The target is a putative quinol monooxygenase from Streptomyces, and the stretch used here may be only one domain of the full protein. The binder is a nanobody, a single antibody domain of 114 residues that meets its target mainly through three loops, CDR1, CDR2 and CDR3. Both chains are numbered sequentially from their first residue, so the nanobody numbers do not follow an antibody scheme.

Target sequence: MIAVLDARPGQEDAFRARIIELVREVRREPGCVTFTAYEARDVPGRFYLYEVYTDAAAFAAHLRTEHVHRFISAIPTLSTGGSSSLVQLDELPIA

Starting nanobody: QVQLVESGGGLVQAGGSLRLSCAASGSTEGFLERGWYRQAPGKQRELVAAIVIGGGIIYADSVKGRFTLSRDNAKNTVYLQMNSLKPEDTAVYYCNVYIFKDYWGQGTQVTVSS

Modelled complex:
């Protein structure tokens, strides 16, 4: 899945720091396969999170962690989005 | 604020079926997890079945193949179809919605007699 998050103007550095900390904590989850954050080169403060979990149960466990709760609690202050924007993805089969 | 109302519980003989319903009042938009937990006397509350954001469905191992979770978005309602019921399924069944905070219904009793 991919999440797209935009920092509020003036909050880019604070939001980036929160995202970096989130990445460290999520990568320690036993059900996390991949969790990588990117910042758009031409839109400072726009972040893309690429996330893969072993299964639906692992994703549910991720959503219930304290580090996710802390991150989401900061969203109203640091980000222009009021709700999570998640794009669910299927991997294309490669022959 | 989300209020949850369970229905469909009762007494049934082993091998029978029940269908639980959980109607939500208030907004469940943005839910992260939505489904059913159960608690037997003297035990901790355990997950039975849940729909996770993105559409994945989780079942406890003890109910896989016997219980089916579904939803009706127009009625803001989730259903738990419970088939091939066993005495060990006897518990209070709680509807749950998780939006970074757990919202619980008051519970509905399911009793399976042998």
């Amino acid at each position: 899945m991919i999440a797209v998050l935009d920092a509020r103007p003036g909050q880019e550095d604070a939001f980036r720091a929160r995202i970096i900390e989130l990445v460290r904590e999520v990568r320690r989850e036993p059900g996390c396969v991949t969790f990588t954050a990117y910042e758009a080169r031409d839109v400072p403060g726009r972040f893309y999170l690429y996330e893969v979990y072993t299964d639906a149960a692992a994703f549910a466990a991720h959503l219930r962690t304290e580090h996710v709760h802390r991150f989401i609690s900061a969203i109203p202050t640091l980000s222009t989005g009021g709700s999570s924007s998640l794009v669910q993805l299927d991997e294309l089969p490669i022959a | 604020q989300v209020q949850l109302v369970e229905s469909g519980g009762g007494l049934v003989q082993a091998g029978g079926s029940l269908r639980l319903s959980c109607a939500a009042s208030g907004s469940t938009e943005g839910f992260l997890e939505r489904g059913w937990y159960r608690q037997a006397p003297g035990k901790q509350r355990e997950l039975v079945a849940a729909i996770v954001i993105g559409g994945g469905i989780i079942y406890a191992d003890s109910v896989k193949g016997r219980f089916t979770l579904s939803r009706d978005n127009a009625k803001n309602t989730v259903y738990l179809q419970m088939n091939s019921l066993k005495p060990e399924d006897t518990a209070v069944y709680y509807c749950n919605v998780y939006i970074f905070k757990d919202y619980w219904g008051q519970g509905t009793q399911v009793t399976v007699s042998s």

The site lay mostly on target helices, with Ala56, Ala57, Phe59, Ala60, Leu63, Arg64, His69, Ile72, Ser73 and Pro76, and was completed by Leu86 on a strand and Gln88 in a loop. Much of it was greasy, Arg64 brought a positive charge, and His69 could both stack and hydrogen-bond. The structures and the binding effects described here all came from a structure prediction model's scoring of the interface; nothing was measured. The starting nanobody, the first reference, had no placement on the target that the model trusted.

The first mutant carried Ile58→Tyr in CDR2 plus Tyr98→Ser in CDR3. It ranked lower than the reference, which stayed in place. Neither the old nor the new side chains had a reliable position, so no contact could explain the drop.

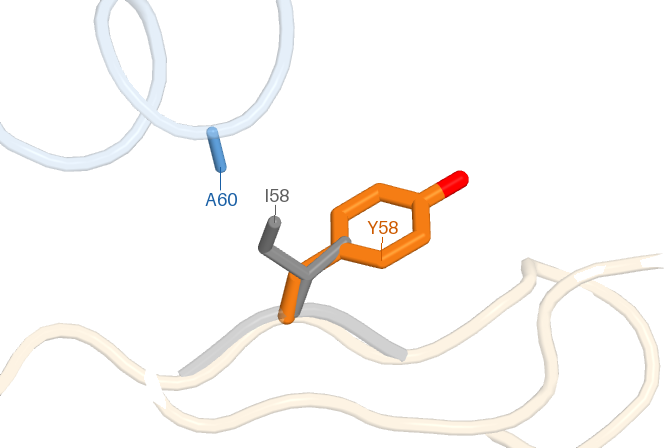
Close-up of Ile58→Tyr, with the old side chain in gray, the new one in orange and the target's Ala60 in blue. Only one of the repeated predictions is pictured each time, with dashes for its possible hydrogen bonds; the description keeps to bonds found in a majority of the models.

Next came Glu33→Gln in CDR1 plus Val52→Leu in CDR2. This mutant scored far above the reference and replaced it. A trusted placement now existed: binder Gln33 hydrogen-bonded to the target's Arg64, and binder Leu52 sat against the target's Phe59 and Leu86. Leucine's extra bulk over valine probably suited that greasy surface, though the two swaps were not separated.

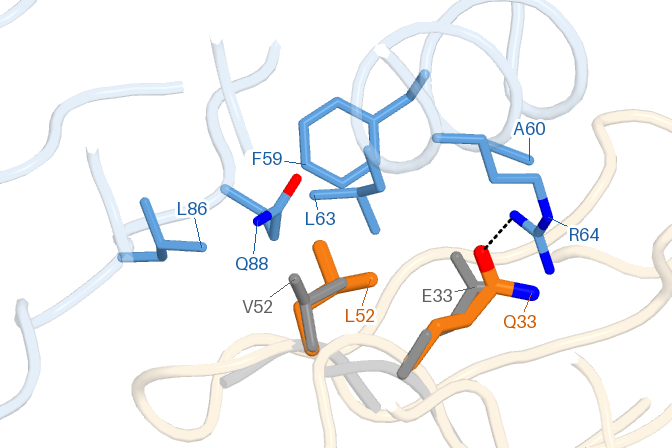
Close-up of Val52→Leu and Glu33→Gln, with the target's Phe59, Ala60, Leu63, Arg64, Leu86 and Gln88.

On this new reference, Ile53→Leu in CDR2 was joined with Asp102→Glu in CDR3. The pair was predicted to be strongly harmful, and the reference was kept. Before the swaps, Ile53 only grazed the target's Ser83, Ser84 and Leu86, while Asp102 formed a salt bridge with the target's Arg64. Afterwards the model trusted no placement. Glutamate keeps the negative charge but is longer, so a mismatch in length may have contributed.

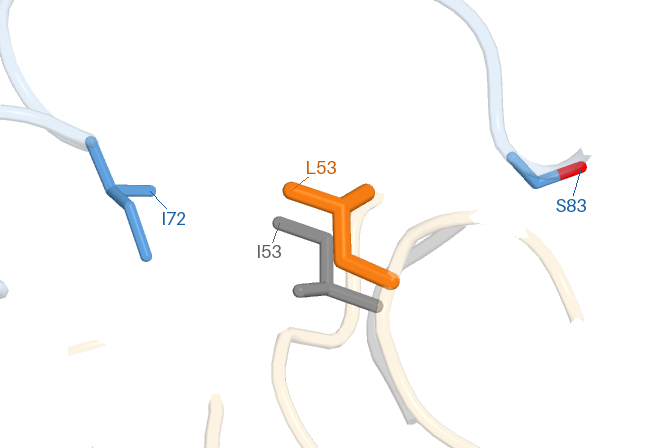
Close-up of Ile53→Leu, with the target's Ile72 and Ser83.

Asp102→Glu then returned, this time beside Leu52→Glu. Binding was predicted to weaken greatly, and the reference stood. Leu52 had been resting on the target's Phe59 and Leu86, and that contact vanished along with any reliable placement. A charged side chain is a poor match for such greasy neighbors, which is a likely part of the reason, but the change at 102 was present too.

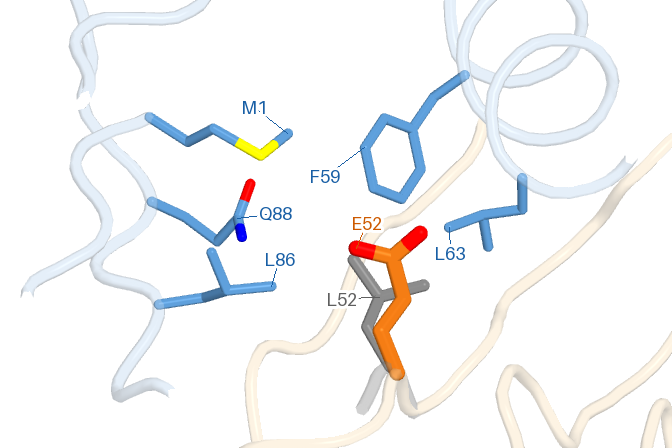
Close-up of Leu52→Glu, with the target's Met1, Phe59, Leu63, Leu86 and Gln88.

Leu32→Phe in CDR1 plus Gly56→Arg in CDR2 came out far behind in the prediction, so neither was carried forward. In the reference, Leu32 lay against the target's Ile72, and Gly56 made only light contact with the target's Leu86 and Gln88. The mutant had no dependable placement. Both new side chains are larger than the old ones, and crowding is a reasonable guess.

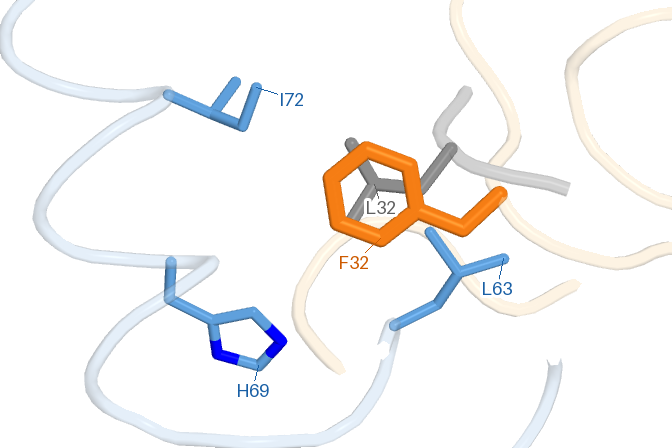
Close-up of Leu32→Phe, with the target's Leu63, His69 and Ile72.

The mutant with Gly56→Ser plus Tyr98→Phe was predicted to be harmless, scoring about level with the reference, which was retained. Tyr98 had lain against the target's Leu63 and Arg64 and hydrogen-bonded to its His69. Phe98, lacking the hydroxyl, lost that bond but rested on His69 and Ile72. The whole nanobody shifted: Gln33 gave up its hydrogen bond to Arg64 while binder Tyr37 gained one, and Leu52 reached the target's Ala56 as Leu47 left it. Gains and losses of this kind may have roughly balanced.

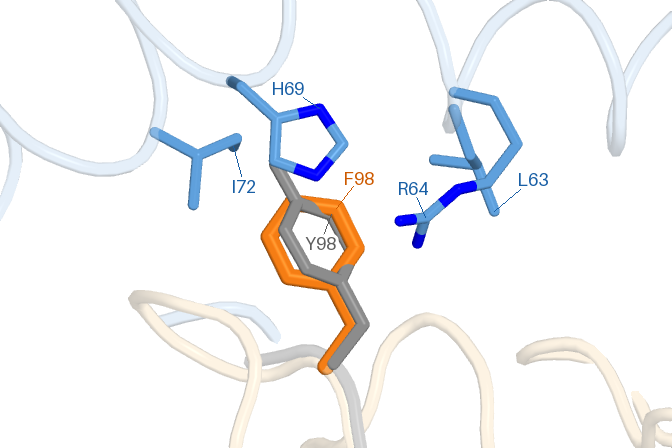
Close-up of Tyr98→Phe, with the target's Leu63, Arg64, His69 and Ile72.

Ile53→Leu was tried again, now with Tyr98→Asp. This mutant ranked far lower, and the reference did not change. The tyrosine's packing on Leu63 and Arg64 and its bond to His69 were gone, with no trusted placement to replace them. Aspartate has no aromatic ring with which to cover that surface, a plausible cause, although Ile53→Leu may have done harm as well.

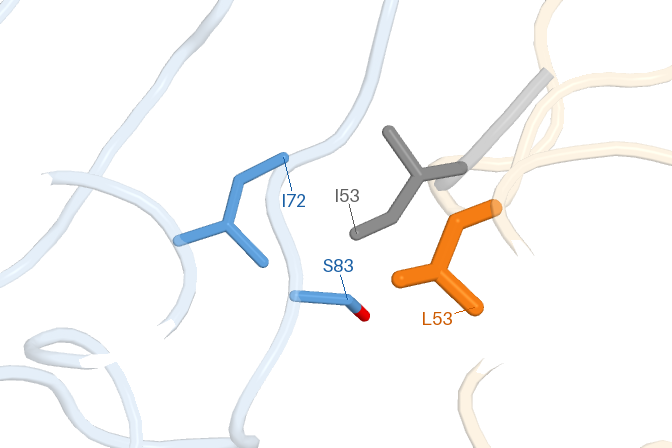
Close-up of Ile53→Leu, with the target's Ile72 and Ser83.

The same Ile53→Leu was then paired with Tyr98→Trp. It was predicted to be strongly harmful, and the reference held. Once more the model lost confidence in where the nanobody sat. Tryptophan keeps an aromatic ring system but is bulkier than tyrosine, so it may have been too large for the space; the pairing leaves that open.

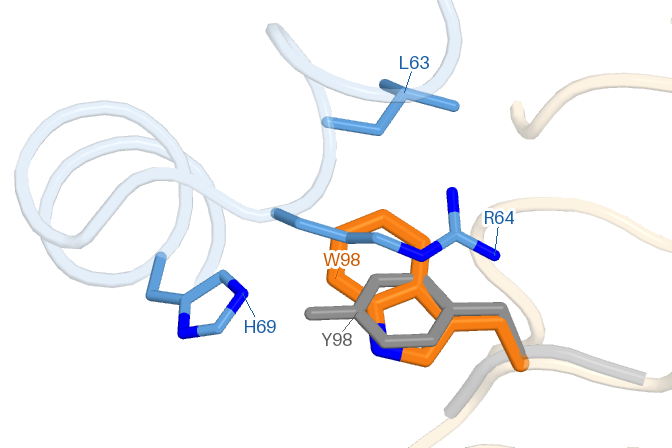
Close-up of Tyr98→Trp, with the target's Leu63, Arg64 and His69.

Glu29→Tyr plus Arg34→Met, both in CDR1, came next. The mutant scored above the reference and took its place. Glu29 had made no steady contact, whereas Tyr29 lay on the target's Ile72, Ser73 and Pro76. Residue 34 touched nothing steadily before or after. The nanobody also moved, bringing Leu52 onto the target's Ala56 and Ala60 and Ile53 onto its Phe59, while Leu47 left Ala56. An aromatic ring offers greasy surface that glutamate lacks, which may help explain the gain, but the effect of Arg34→Met was not isolated.

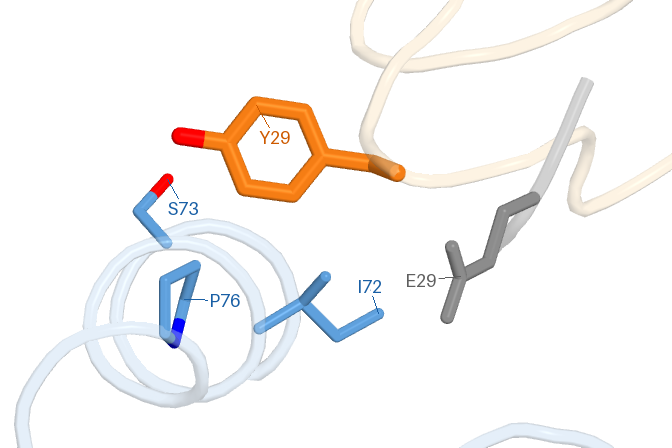
Close-up of Glu29→Tyr, with the target's Ile72, Ser73 and Pro76.

Against that new reference, Leu32→Val was combined with Ile53→Phe. Binding was predicted to weaken greatly, and both swaps were dropped. Leu32 had rested on the target's Ile72, and Ile53 on its Phe59, Leu63 and Leu86; the mutant had no trusted placement. One side chain shrank and the other grew, so a poorer fit is likely, but which change mattered more cannot be told.

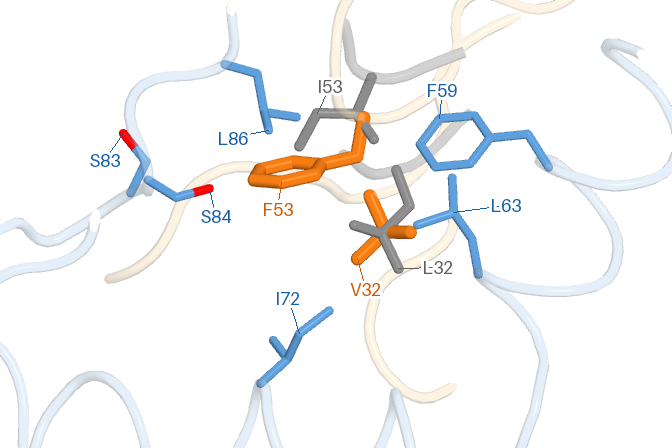
Close-up of Ile53→Phe and Leu32→Val, with the target's Phe59, Leu63, Ile72, Ser83, Ser84 and Leu86.

Tyr29→Ser plus Gln33→Glu ranked far lower than the reference, which remained. Ser29 had no steady contact where Tyr29 had covered Ile72, Ser73 and Pro76. Glu33, by contrast, formed a salt bridge with the target's Arg64, which Gln33 had only lightly touched in this reference. Tyr98 also lost its hydrogen bond to His69. The new charge pairing evidently did not make up for the losses, and serine is probably too small to replace the tyrosine's packing.

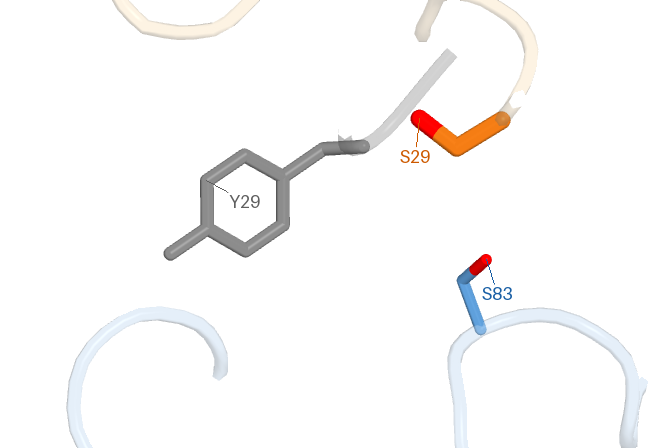
Close-up of Tyr29→Ser, with the target's Ser83.

Leu52→Glu appeared again, now with Tyr98→Ser, and the mutant came out far behind in the prediction. The reference was kept. Leu52 had packed against Ala56, Phe59 and Ala60 of the target, and Tyr98 against Arg64 and His69, with a hydrogen bond to His69. No reliable placement survived. Both swaps replaced a large contact surface with a charged or small polar group, which probably hurt, in shares that cannot be assigned.

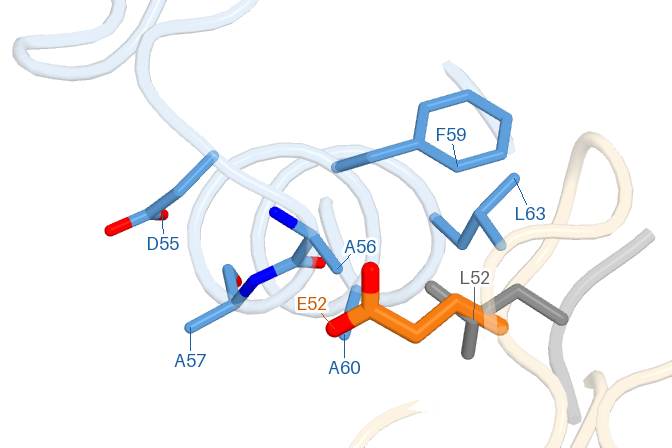
Close-up of Leu52→Glu, with the target's Asp55, Ala56, Ala57, Phe59, Ala60 and Leu63.

Two CDR2 swaps followed, Ile53→Val plus Gly56→Ser. Together they were predicted to be helpful, and the mutant became the reference. Val53 kept the same neighbors as Ile53, namely Phe59, Leu63 and Leu86 of the target. Ser56 touched Ala56 lightly as well as Gln88, which Gly56 had already grazed. Such small differences do not explain the improvement.

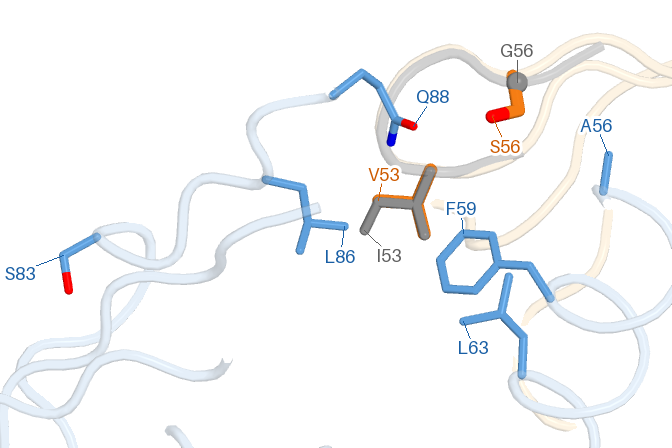
Close-up of Ile53→Val and Gly56→Ser, with the target's Ala56, Phe59, Leu63, Ser83, Leu86 and Gln88.

Tyr29→Arg was then joined with Phe100→Leu in CDR3. The pair scored far below the reference and was not carried forward. Arg29 made no steady contact, so the tyrosine's hold on Ile72, Ser73 and Pro76 was lost, while Leu100 still reached His69 and Ile72 as Phe100 had. Two hydrogen bonds also disappeared, from Gln33 to Arg64 and from the backbone of binder Gly54 to the target's Gln88. Arginine's charge was probably a poor substitute for an aromatic ring beside Ile72 and Pro76.

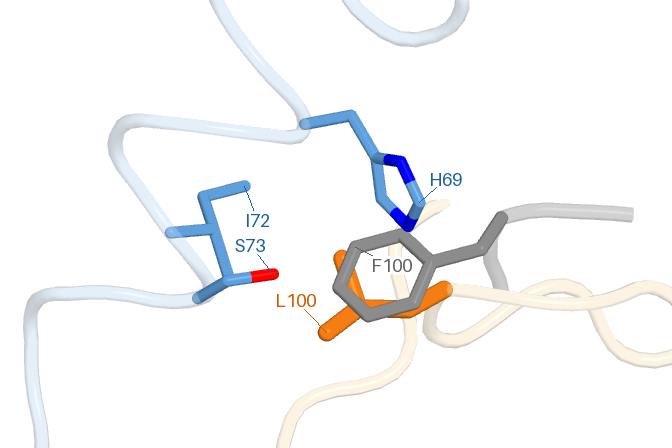
Close-up of Phe100→Leu, with the target's His69, Ile72 and Ser73.

For Gln33→Tyr plus Leu52→Ile, the prediction was again strongly harmful, and the reference stayed. Gln33 had hydrogen-bonded to Arg64, and Leu52 had rested on Phe59 and Ala60; neither new side chain had a trusted position. Tyrosine is much bulkier than glutamine and may not have fitted, but the accompanying swap prevents a firm reading.

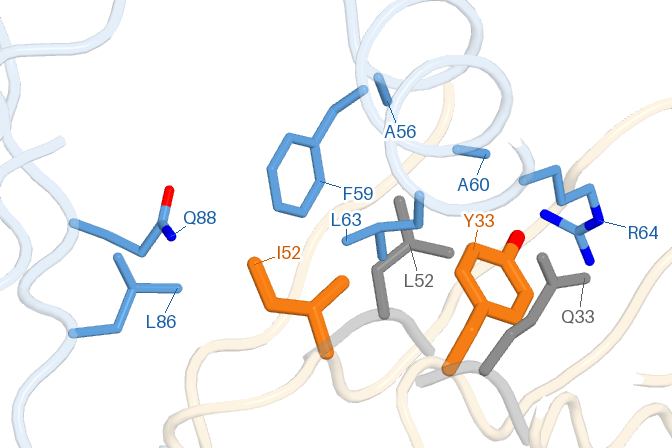
Close-up of Leu52→Ile and Gln33→Tyr, with the target's Ala56, Phe59, Ala60, Leu63, Arg64, Leu86 and Gln88.

Leu52→Ile was also combined with Phe100→His. This mutant ranked far lower, leaving the reference unchanged. Ile52 still packed on Phe59 and now on Leu63, but His100 only brushed the target's His69, where Phe100 had covered both His69 and Ile72. The nanobody shifted, and Tyr29 lost all three of its partners. Leu47 returned to Ala56, and the side chain of Ser56 gained a hydrogen bond to the backbone of Leu86, yet these did not compensate. Histidine is smaller and more polar than phenylalanine, which may have weakened the grip near Ile72.

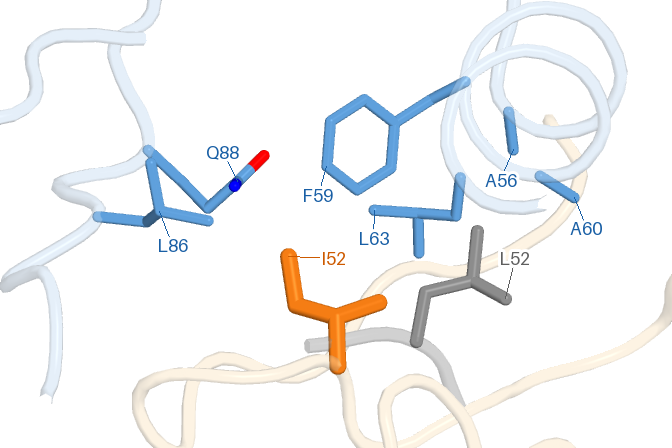
Close-up of Leu52→Ile, with the target's Ala56, Phe59, Ala60, Leu63, Leu86 and Gln88.

The best design overall was therefore the mutant that brought in Val53 and Ser56 on top of Tyr29, Gln33, Met34 and Leu52. It ranked far higher than the starting nanobody, and the model was moderately confident in its interface.

Final nanobody: QVQLVESGGGLVQAGGSLRLSCAASGSTYGFLQMGWYRQAPGKQRELVAAILVGGSIIYADSVKGRFTLSRDNAKNTVYLQMNSLKPEDTAVYYCNVYIFKDYWGQGTQVTVSS

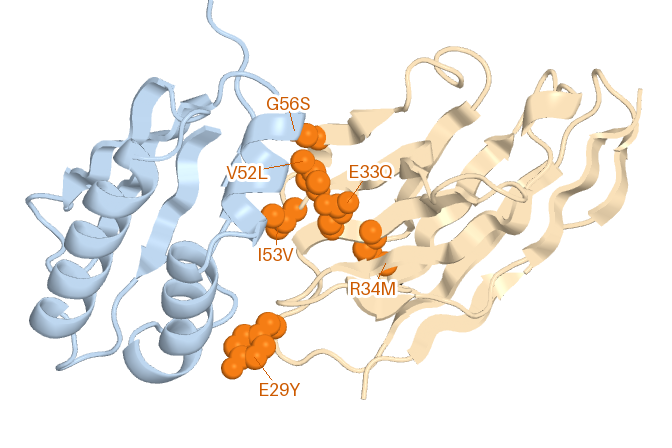
The whole final complex, with the target in pale blue, the nanobody in pale orange and the side chains that differ from the start as orange spheres.

What the predictions favored was a greasy, well-fitted surface framed by a few polar contacts. In CDR2, position 52 favored leucine against Phe59 and Ala60; mutants with glutamate or isoleucine there all fell far behind, though always alongside another swap. Position 53 favored a branched side chain, valine or isoleucine, against Phe59, Leu63 and Leu86, while leucine and phenylalanine appeared only in losing pairs. Nearby, Ile58 packed on Ala56, and the backbone of Gly54 hydrogen-bonded to Gln88. Position 56 accepted glycine or serine, but arginine featured in a poor mutant.

In CDR1, position 29 favored tyrosine over Ile72, Ser73 and Pro76; serine and arginine there lost those contacts. Leu32 filled the space by Leu63 and Ile72, and both a larger and a smaller replacement occurred in failed pairs. Gln33 suited Arg64 through a hydrogen bond, and a salt bridge from glutamate did not rescue its mutant.

In CDR3, position 98 favored an aromatic ring of moderate size beside Arg64 and His69. Tyrosine added a hydrogen bond to His69, yet phenylalanine did about as well in its pair, so that bond may not be essential; serine, aspartate and tryptophan appeared only in losing mutants. Phe100 covered His69 and Ile72, and Asp102 paired its charge with Arg64, where the longer glutamate never appeared in a successful mutant.

The predictions thus advise against putting charge into the greasy center, against bulk where the fit is close, and against giving up the aromatic residues at the edges. Since every mutant carried two swaps, each of these lessons is a lead worth testing one change at a time.